Target, a tetratricopeptide repeat protein from Akkermansia sp. NBRC 115031 (possibly a single domain of it): RAATLGDPEAQFEIANTFQSIGDRKSAVTWLMKAAEQGFTRAQVNLGYCYETGDGVAKDLDKSAEWYNKAANLGNGEAKYLLDKLKERQR

Starting binder, a 117-residue nanobody (VHH): EVQLVESGGGLVQPGGSLRLSCVGSGRNVRLGASGWYRQAPGQEPEFLARIEVDDSTYYADSVKGRFTISRDLAKSTVYLQMDYLKPEDTAVYYCNAIILPGNYMAWGQGTQVTVSS

This is the structural model for those sequences.
């Protein structure tokens, strides 16, 4: 149980549970925990939360930072999303 | 709550093909931009493919030419056609999608693909 809370995949699933019940702020808290451990799916979701203002204030700079971290770990979806975000900056 | 459910995994010989499906479960669910990932034991998740609402696609170099992402809007389903499979393709395969309405990213639970003689 305590080991489950330190596992980035478990943290990601906890975040998904909070998202499903509408607690977007708690979802972001748990996404952050998994993302900080390099779990790229959490990094992508967290970037999307900042891009859309879901559970956190909209912040395109933070969105780009999280997408870039996932892209640097080889996540091609994050690179694509980062490139699209750059296009929005005019 | 909407869940994405993957299916179509299994055991296949090298050189074989599988078609994975990812279905959005729920009333009036529509899938926006969607993608596929995989994770082998002891490795980081690997992004494979993405399909946009306008059907434009993007593929990781490791699977380009062998894997094809597609979707069926009427069935709220995203597919991954995997051809000429190799033992290195052995992994748990996950889908993700933007869920409409609500405009949020959801992930599936995974389906096992094993490529072995």
């Amino acid at each position: 149980r305590a080991a489950t809370l330190g596992d980035p995949e478990a943290q990601f699933e906890i975040a998904n549970t909070f998202q499903s019940i509408g607690d977007r702020k708690s979802a972001v808290t748990w996404l952050m925990k998994a993302a900080e451990q390099g779990f790229t799916r959490a990094q992508v979701n967290l970037g999307y939360c900042y891009e859309t203002g879901d559970g956190v204030a909209k912040d395109l700079d933070k969105s780009a930072e999280w997408y870039n971290k996932a892209a640097n770990l080889g996540n091609g979806e994050a690179k694509y999303l980062l490139d699209k975000l750059k296009e929005r900056q005019r | 709550e909407v869940q994405l459910v993957e299916s179509g995994g299994g055991l296949v010989q090298p050189g074989g093909s599988l078609r994975l499906s990812c279905v959005g479960s729920g009333r009036n669910v529509r899938l926006g931009a969607s993608g596929w990932y995989r994770q082998a034991p002891g490795q980081e998740p690997e992004f494979l493919a993405r399909i946009e609402v306008d059907d434009s696609t993007y593929y990781a170099d490791s699977v380009k030419g062998r894997f094809t992402i597609s979707r069926d809007l009427a069935k709220s389903t995203v597919y991954l056609q995997m051809d000429y499979l190799k033992p290195e393709d052995t992994a748990v395969y996950y889908c993700n999608a933007i869920i409409l309405p609500g405009n949020y990213m959801a992930w599936g639970q995974g389906t096992q693909v094993t490529v072995s003689s």

The site is mostly helical. In the starting complex, the nanobody's CDR2 lies against target E77 and Y80, while CDR3 meets target Q19, V44, N45, Y48 and E77. Framework residues add contacts with target F12, S20, R41, N45 and N75 to E77. Residues are numbered sequentially along each chain, not by an antibody scheme.

Every structure and every effect on binding here is a computational prediction, not an experimental measurement. Each design mutates the baseline, the best nanobody up to that point, and is compared with it.

## Design 1: I98V

I98 in CDR3 rests against target Y48, and the mutation shortens it by one carbon. The calculation has no real preference between the two, so I98 stays. Valine still reaches the ring, which suggests that the extra carbon adds little.

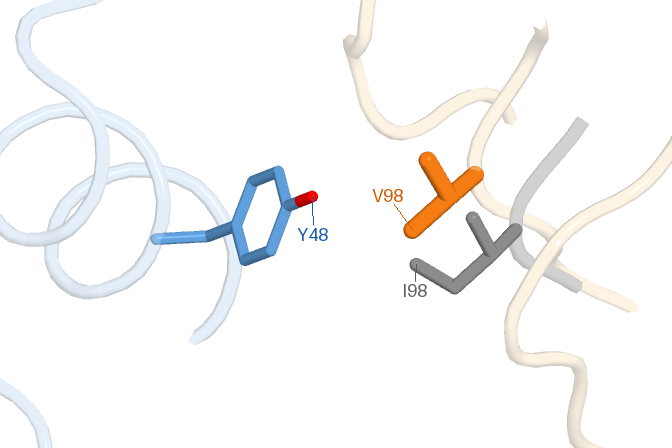
I98V beside target Y48, with the old side chain in gray, the new one in orange and the target in blue. In every panel, a dashed line is a polar contact in that particular model; the text counts only contacts that most of the models share.

## Design 2: G102E

G102 in CDR3 has no consistent contact with the target. With glutamate here, the design outperforms the starting nanobody in silico and becomes the baseline. E102 only grazes target R24, too little to explain the gain. One possibility is that replacing a flexible glycine steadies the loop.

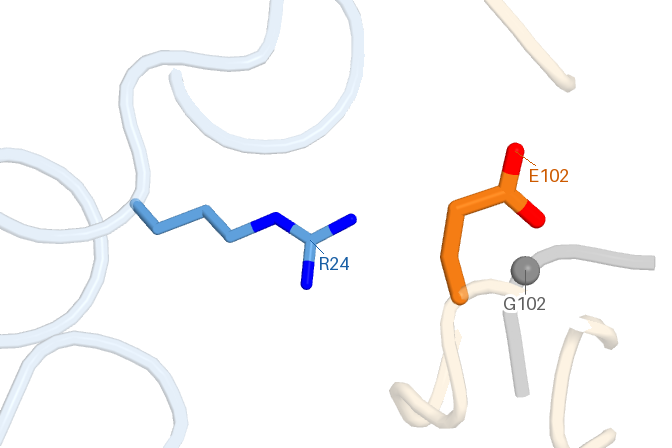
G102E and target R24.

## Design 3: E52L and N103M

E52 in CDR2 lies against target Y80 and hydrogen-bonds to it, while N103 in CDR3 hydrogen-bonds to target Y48. Both become hydrophobic. The calculation strongly disfavors the pair, which is dropped. The nanobody can no longer be placed reliably. Neither new side chain can replace the polar contact, but the two effects cannot be separated.

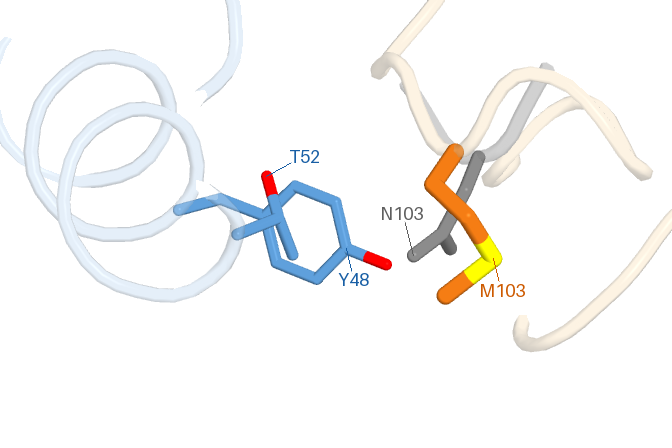
N103M near target Y48 and T52, with the variant laid onto the earlier pose.

## Design 4: Y104M

Y104 in CDR3 touches target Q19 and R24, and methionine replaces its ring with a flexible chain. By the model, this design is much less likely to bind, and the baseline stands. Its position on the target is uncertain, so there are no dependable contacts to explain the loss.

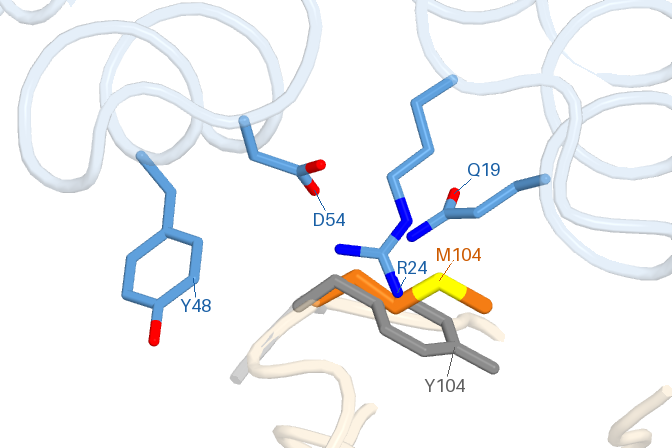
Y104M with target Q19, R24, Y48 and D54.

## Design 5: E52D and Y104M

The same Y104M mutation, at the residue touching target Q19 and R24, now comes with a shortening of E52, the partner of target Y80. Together they outperform the baseline in silico, and both are kept. D52 retains the hydrogen bond and close contact with Y80, while M104 touches Q19 alone. Only E52D separates this from design 4, so the shorter acid makes the difference when M104 is present, perhaps by holding Y80 with less flexibility.

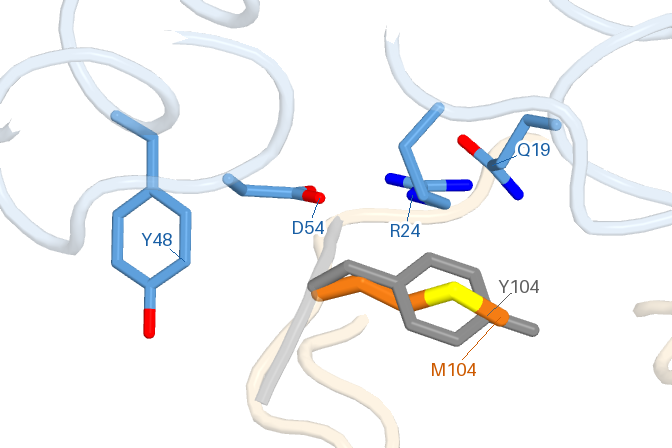
Y104M, here accompanied by E52D, with target Q19, R24, Y48 and D54.

## Design 6: Y58L

Y58 in CDR2 leans on target Y80. Changing it to leucine is favored by the calculation, and L58 joins the baseline. It touches the same target ring, so the contacts do not account for the gain. A smaller hydrophobic side chain may simply fit there more comfortably.

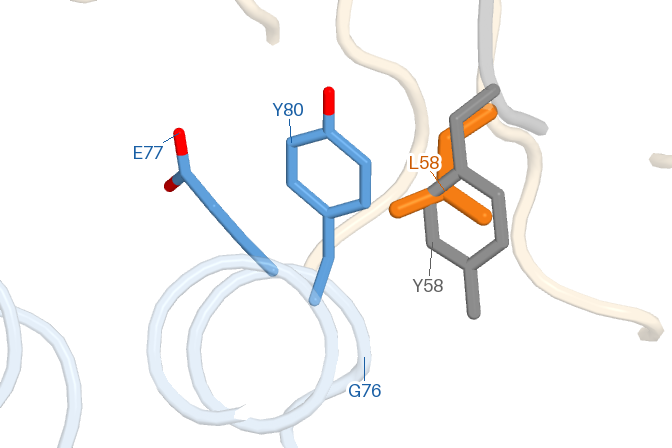
Y58L with target G76, E77 and Y80.

## Design 7: R50Y and N103Y

R50 in CDR2 forms a salt bridge with target E77 and touches target Y80. N103 sits against target Y48 and hydrogen-bonds to it. With tyrosine at both positions, the design underperforms badly in silico and is set aside. No convincing binding arrangement emerges. The lost positive charge, the extra bulk at 103, or both could be responsible.

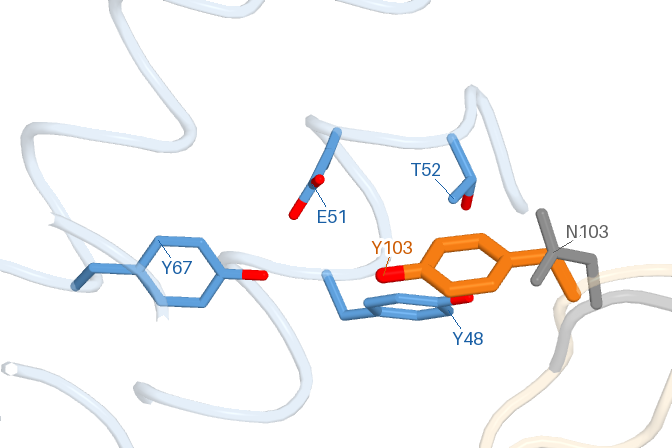
N103Y near target Y48, E51, T52 and Y67, with the variant overlaid on the earlier pose.

## Design 8: I98F and M104N

In CDR3, I98 contacts target Y48 and M104 contacts target Q19. The first becomes aromatic and the second small and polar. The result is far less likely to bind, by the model, and neither mutation is kept. The modelled complex is unreliable. Phenylalanine may crowd Y48, or asparagine may cover Q19 poorly, but neither is tested alone.

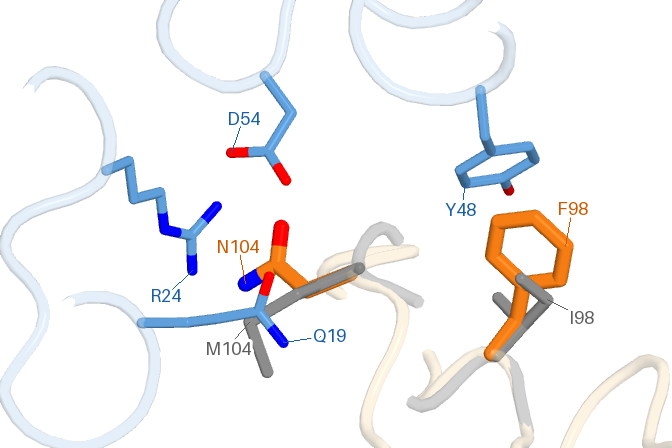
M104N and I98F with target Q19, R24, Y48 and D54, the variant superposed on the earlier pose.

## Design 9: N103G

This mutation removes the side chain of N103, which hydrogen-bonds to target Y48 and nestles against it. The calculation heavily disfavors the change, so N103 remains. The model cannot settle on a placement for the nanobody. As a lone mutation, this points to N103 as an anchor, though glycine may also loosen the loop.

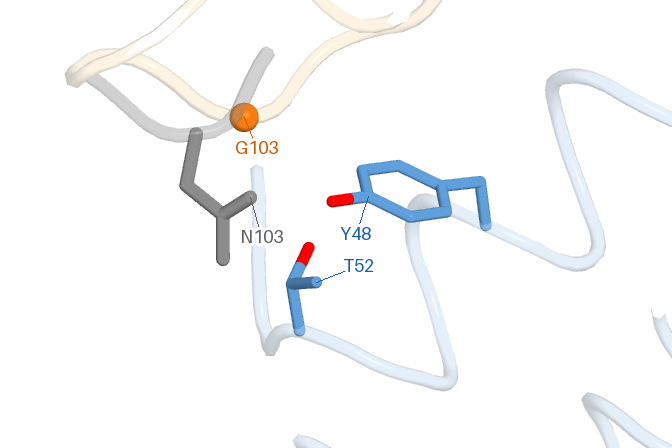
N103G with target Y48 and T52.

## Design 10: D52Y and E102D

D52, hydrogen-bonded to target Y80, becomes tyrosine, and E102, which just brushes target R24, becomes aspartate. In silico the design underperforms by a wide margin, leaving the baseline unchanged. It yields no trustworthy complex. A large ring replacing a short polar contact seems the likelier cause, although E102D cannot be excluded.

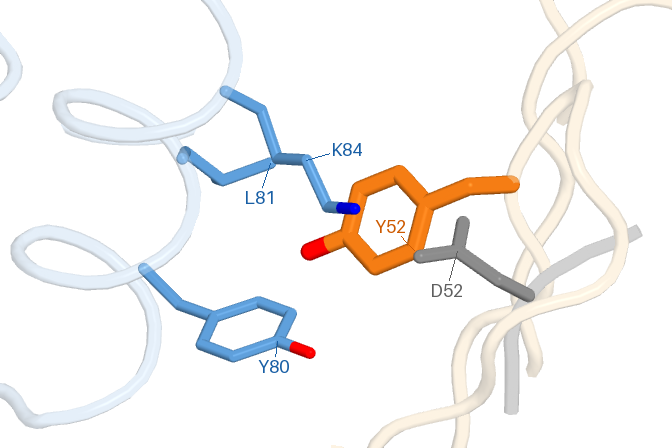
D52Y with target Y80, L81 and K84.

## Design 11: D52N

D52 touches target Y80 and hydrogen-bonds to it, and asparagine offers nearly the same shape without the charge. The model rates this design more likely to bind, making it the new baseline. N52 keeps both interactions. The bond evidently needs no acid, and a neutral group may be easier to bury or better tolerated near the acidic target E77.

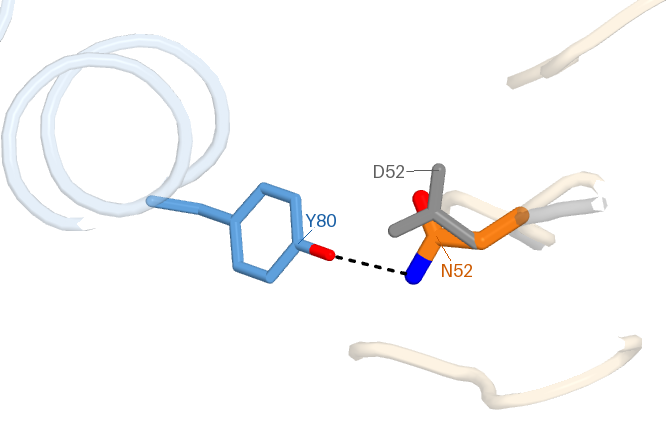
D52N and target Y80.

## Design 12: N103K

Long, positively charged lysine replaces N103, the hydrogen-bond partner of target Y48. This is strongly disfavored by the calculation and is not carried forward. K103 makes no lasting contact with the target. Together with design 9, this suggests that Y48 needs a compact polar partner here, which neither glycine nor lysine supplies.

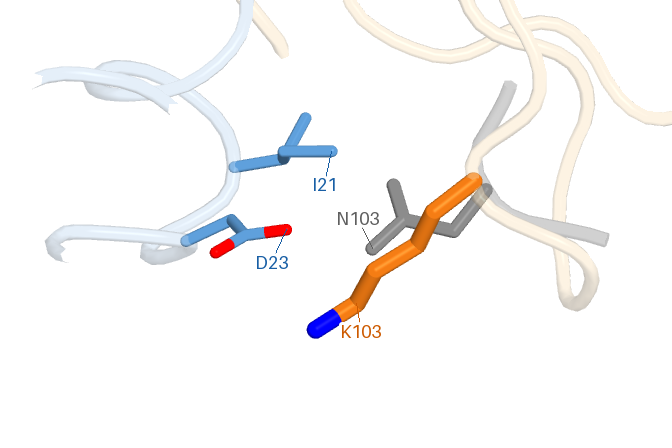
N103K with target I21 and D23, the old binder laid onto the new pose.

## Design 13: E102V

E102, in marginal contact with target R24, becomes an uncharged, branched valine. The design performs about as well as the baseline in silico, and E102 is retained. V102 is just as peripheral to R24. The gain in design 2 therefore probably owes more to replacing glycine than to charge attraction.

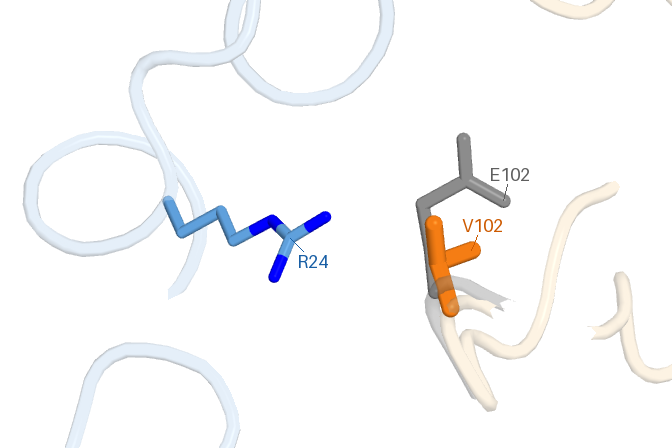
E102V and target R24.

## Design 14: N52D and M105R

N52, the partner of target Y80, returns to aspartate. M105 in CDR3, which lies across target V44, N45 and Y48 and makes a backbone hydrogen bond to target Q19, becomes arginine. By the model, binding is about as likely as before, so the baseline holds.

D52 keeps only the hydrogen bond to Y80. R105 leaves V44 but stays with Q19 and Y48, and adds hydrogen bonds to N45 and a salt bridge with target E77. Binder W107 gains contact with N45. Meanwhile, binder N96 loses its hydrogen bond to E77, and binder N103 no longer sits snugly against Y48. Gains and losses appear to cancel, and arginine's own contribution is not isolated.

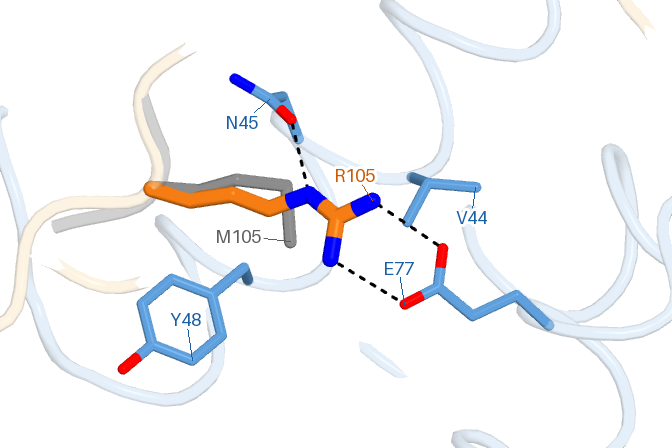
M105R with target V44, N45, Y48 and E77.

## Design 15: M104Y and M105K

M104, against target Q19, returns to tyrosine, while lysine replaces M105 over target V44, N45 and Y48. The combination falls far behind the baseline in silico and is discarded. Y104 touches Q19 and target R24. K105 keeps V44 and N45 and forms a salt bridge with target E77, but loses Y48 and the backbone bond to Q19. Binder N96 again loses its bond to E77. The salt bridge may not repay these losses.

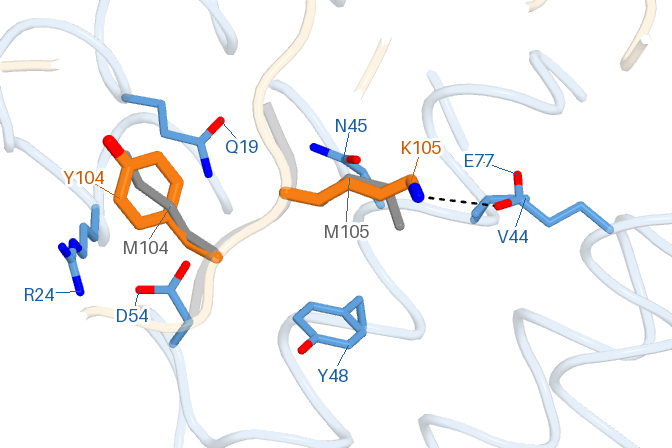
M105K and M104Y with target Q19, R24, V44, N45, Y48, D54 and E77.

## Design 16: M104Y

Here M104, which contacts target Q19, becomes tyrosine on its own. The calculation neither favors nor disfavors it, and M104 stays. Y104 reaches both Q19 and target R24 without evident benefit. This implicates K105 in design 15, alone or in combination with Y104. It also shows that the methionine penalty in design 4 depends on the surrounding sequence.

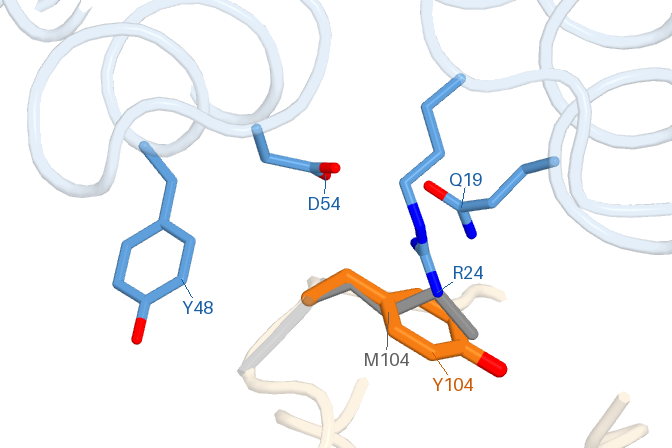
M104Y with target Q19, R24, Y48 and D54.

## Design 17: M105Y

Tyrosine replaces M105, which spans target V44, N45 and Y48 and bonds to target Q19 through its backbone. The model makes binding much less likely, so methionine is kept. Y105 preserves the Q19, V44 and Y48 contacts, reaches target L81 and hydrogen-bonds to target E77, but loses N45. A rigid ring may suit this space less well than a flexible chain, despite its new contacts.

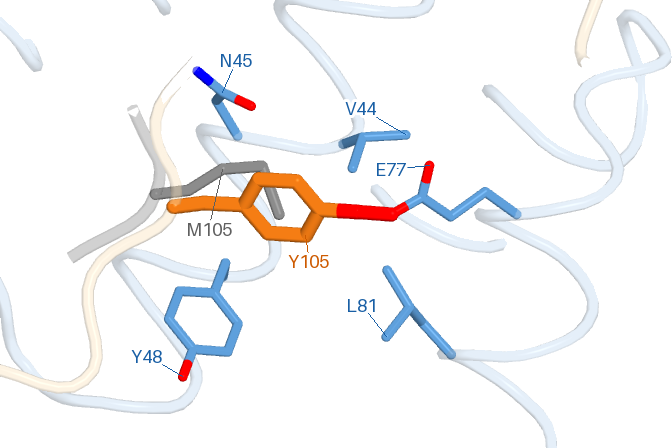
M105Y with target V44, N45, Y48, E77 and L81.

## The final design and what the target wants

The best design overall is design 11, carrying E52N, Y58L, G102E and Y104M. It far outperforms the starting nanobody in silico, and its interface is predicted with confidence.

Final sequence: EVQLVESGGGLVQPGGSLRLSCVGSGRNVRLGASGWYRQAPGQEPEFLARINVDDSTLYADSVKGRFTISRDLAKSTVYLQMDYLKPEDTAVYYCNAIILPENMMAWGQGTQVTVSS

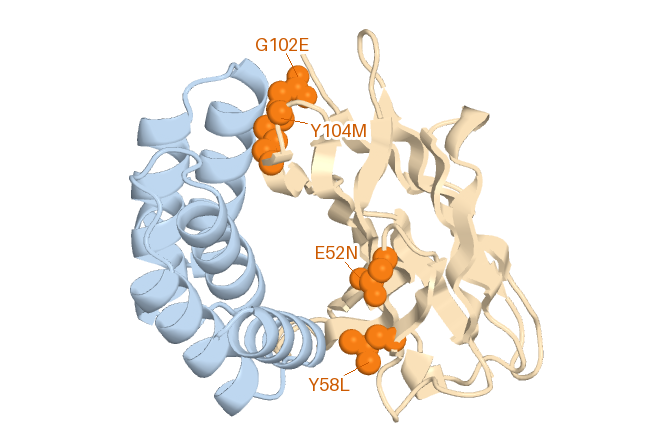
The final complex, with the target in pale blue, the binder in pale orange and the side chains that differ from the start as orange spheres.

The predictions favor close-fitting partners for two target tyrosines. At Y48, they favor binder N103 for its hydrogen bond, isoleucine or valine at 98, and flexible M105, which also covers target V44 and N45. At Y80, they favor a short polar residue at binder 52, with asparagine the best tried, and leucine at 58.

Target E77 is held by binder R50, N96 and Y37, while binder W107 meets target F12, R41 and N45. None of these is mutated alone, so their importance is inferred from the modelled contacts. There is more freedom at binder 102, where glutamate and valine both serve, and at 104, where methionine and tyrosine are comparable in the final sequence.

The calculations argue against replacing N103, against tyrosine at 105, and probably against lysine there. Leucine or tyrosine at 52 is also suspect, though each appears only alongside another mutation. Extra contacts bring no predicted benefit in these designs when existing ones are given up to make them.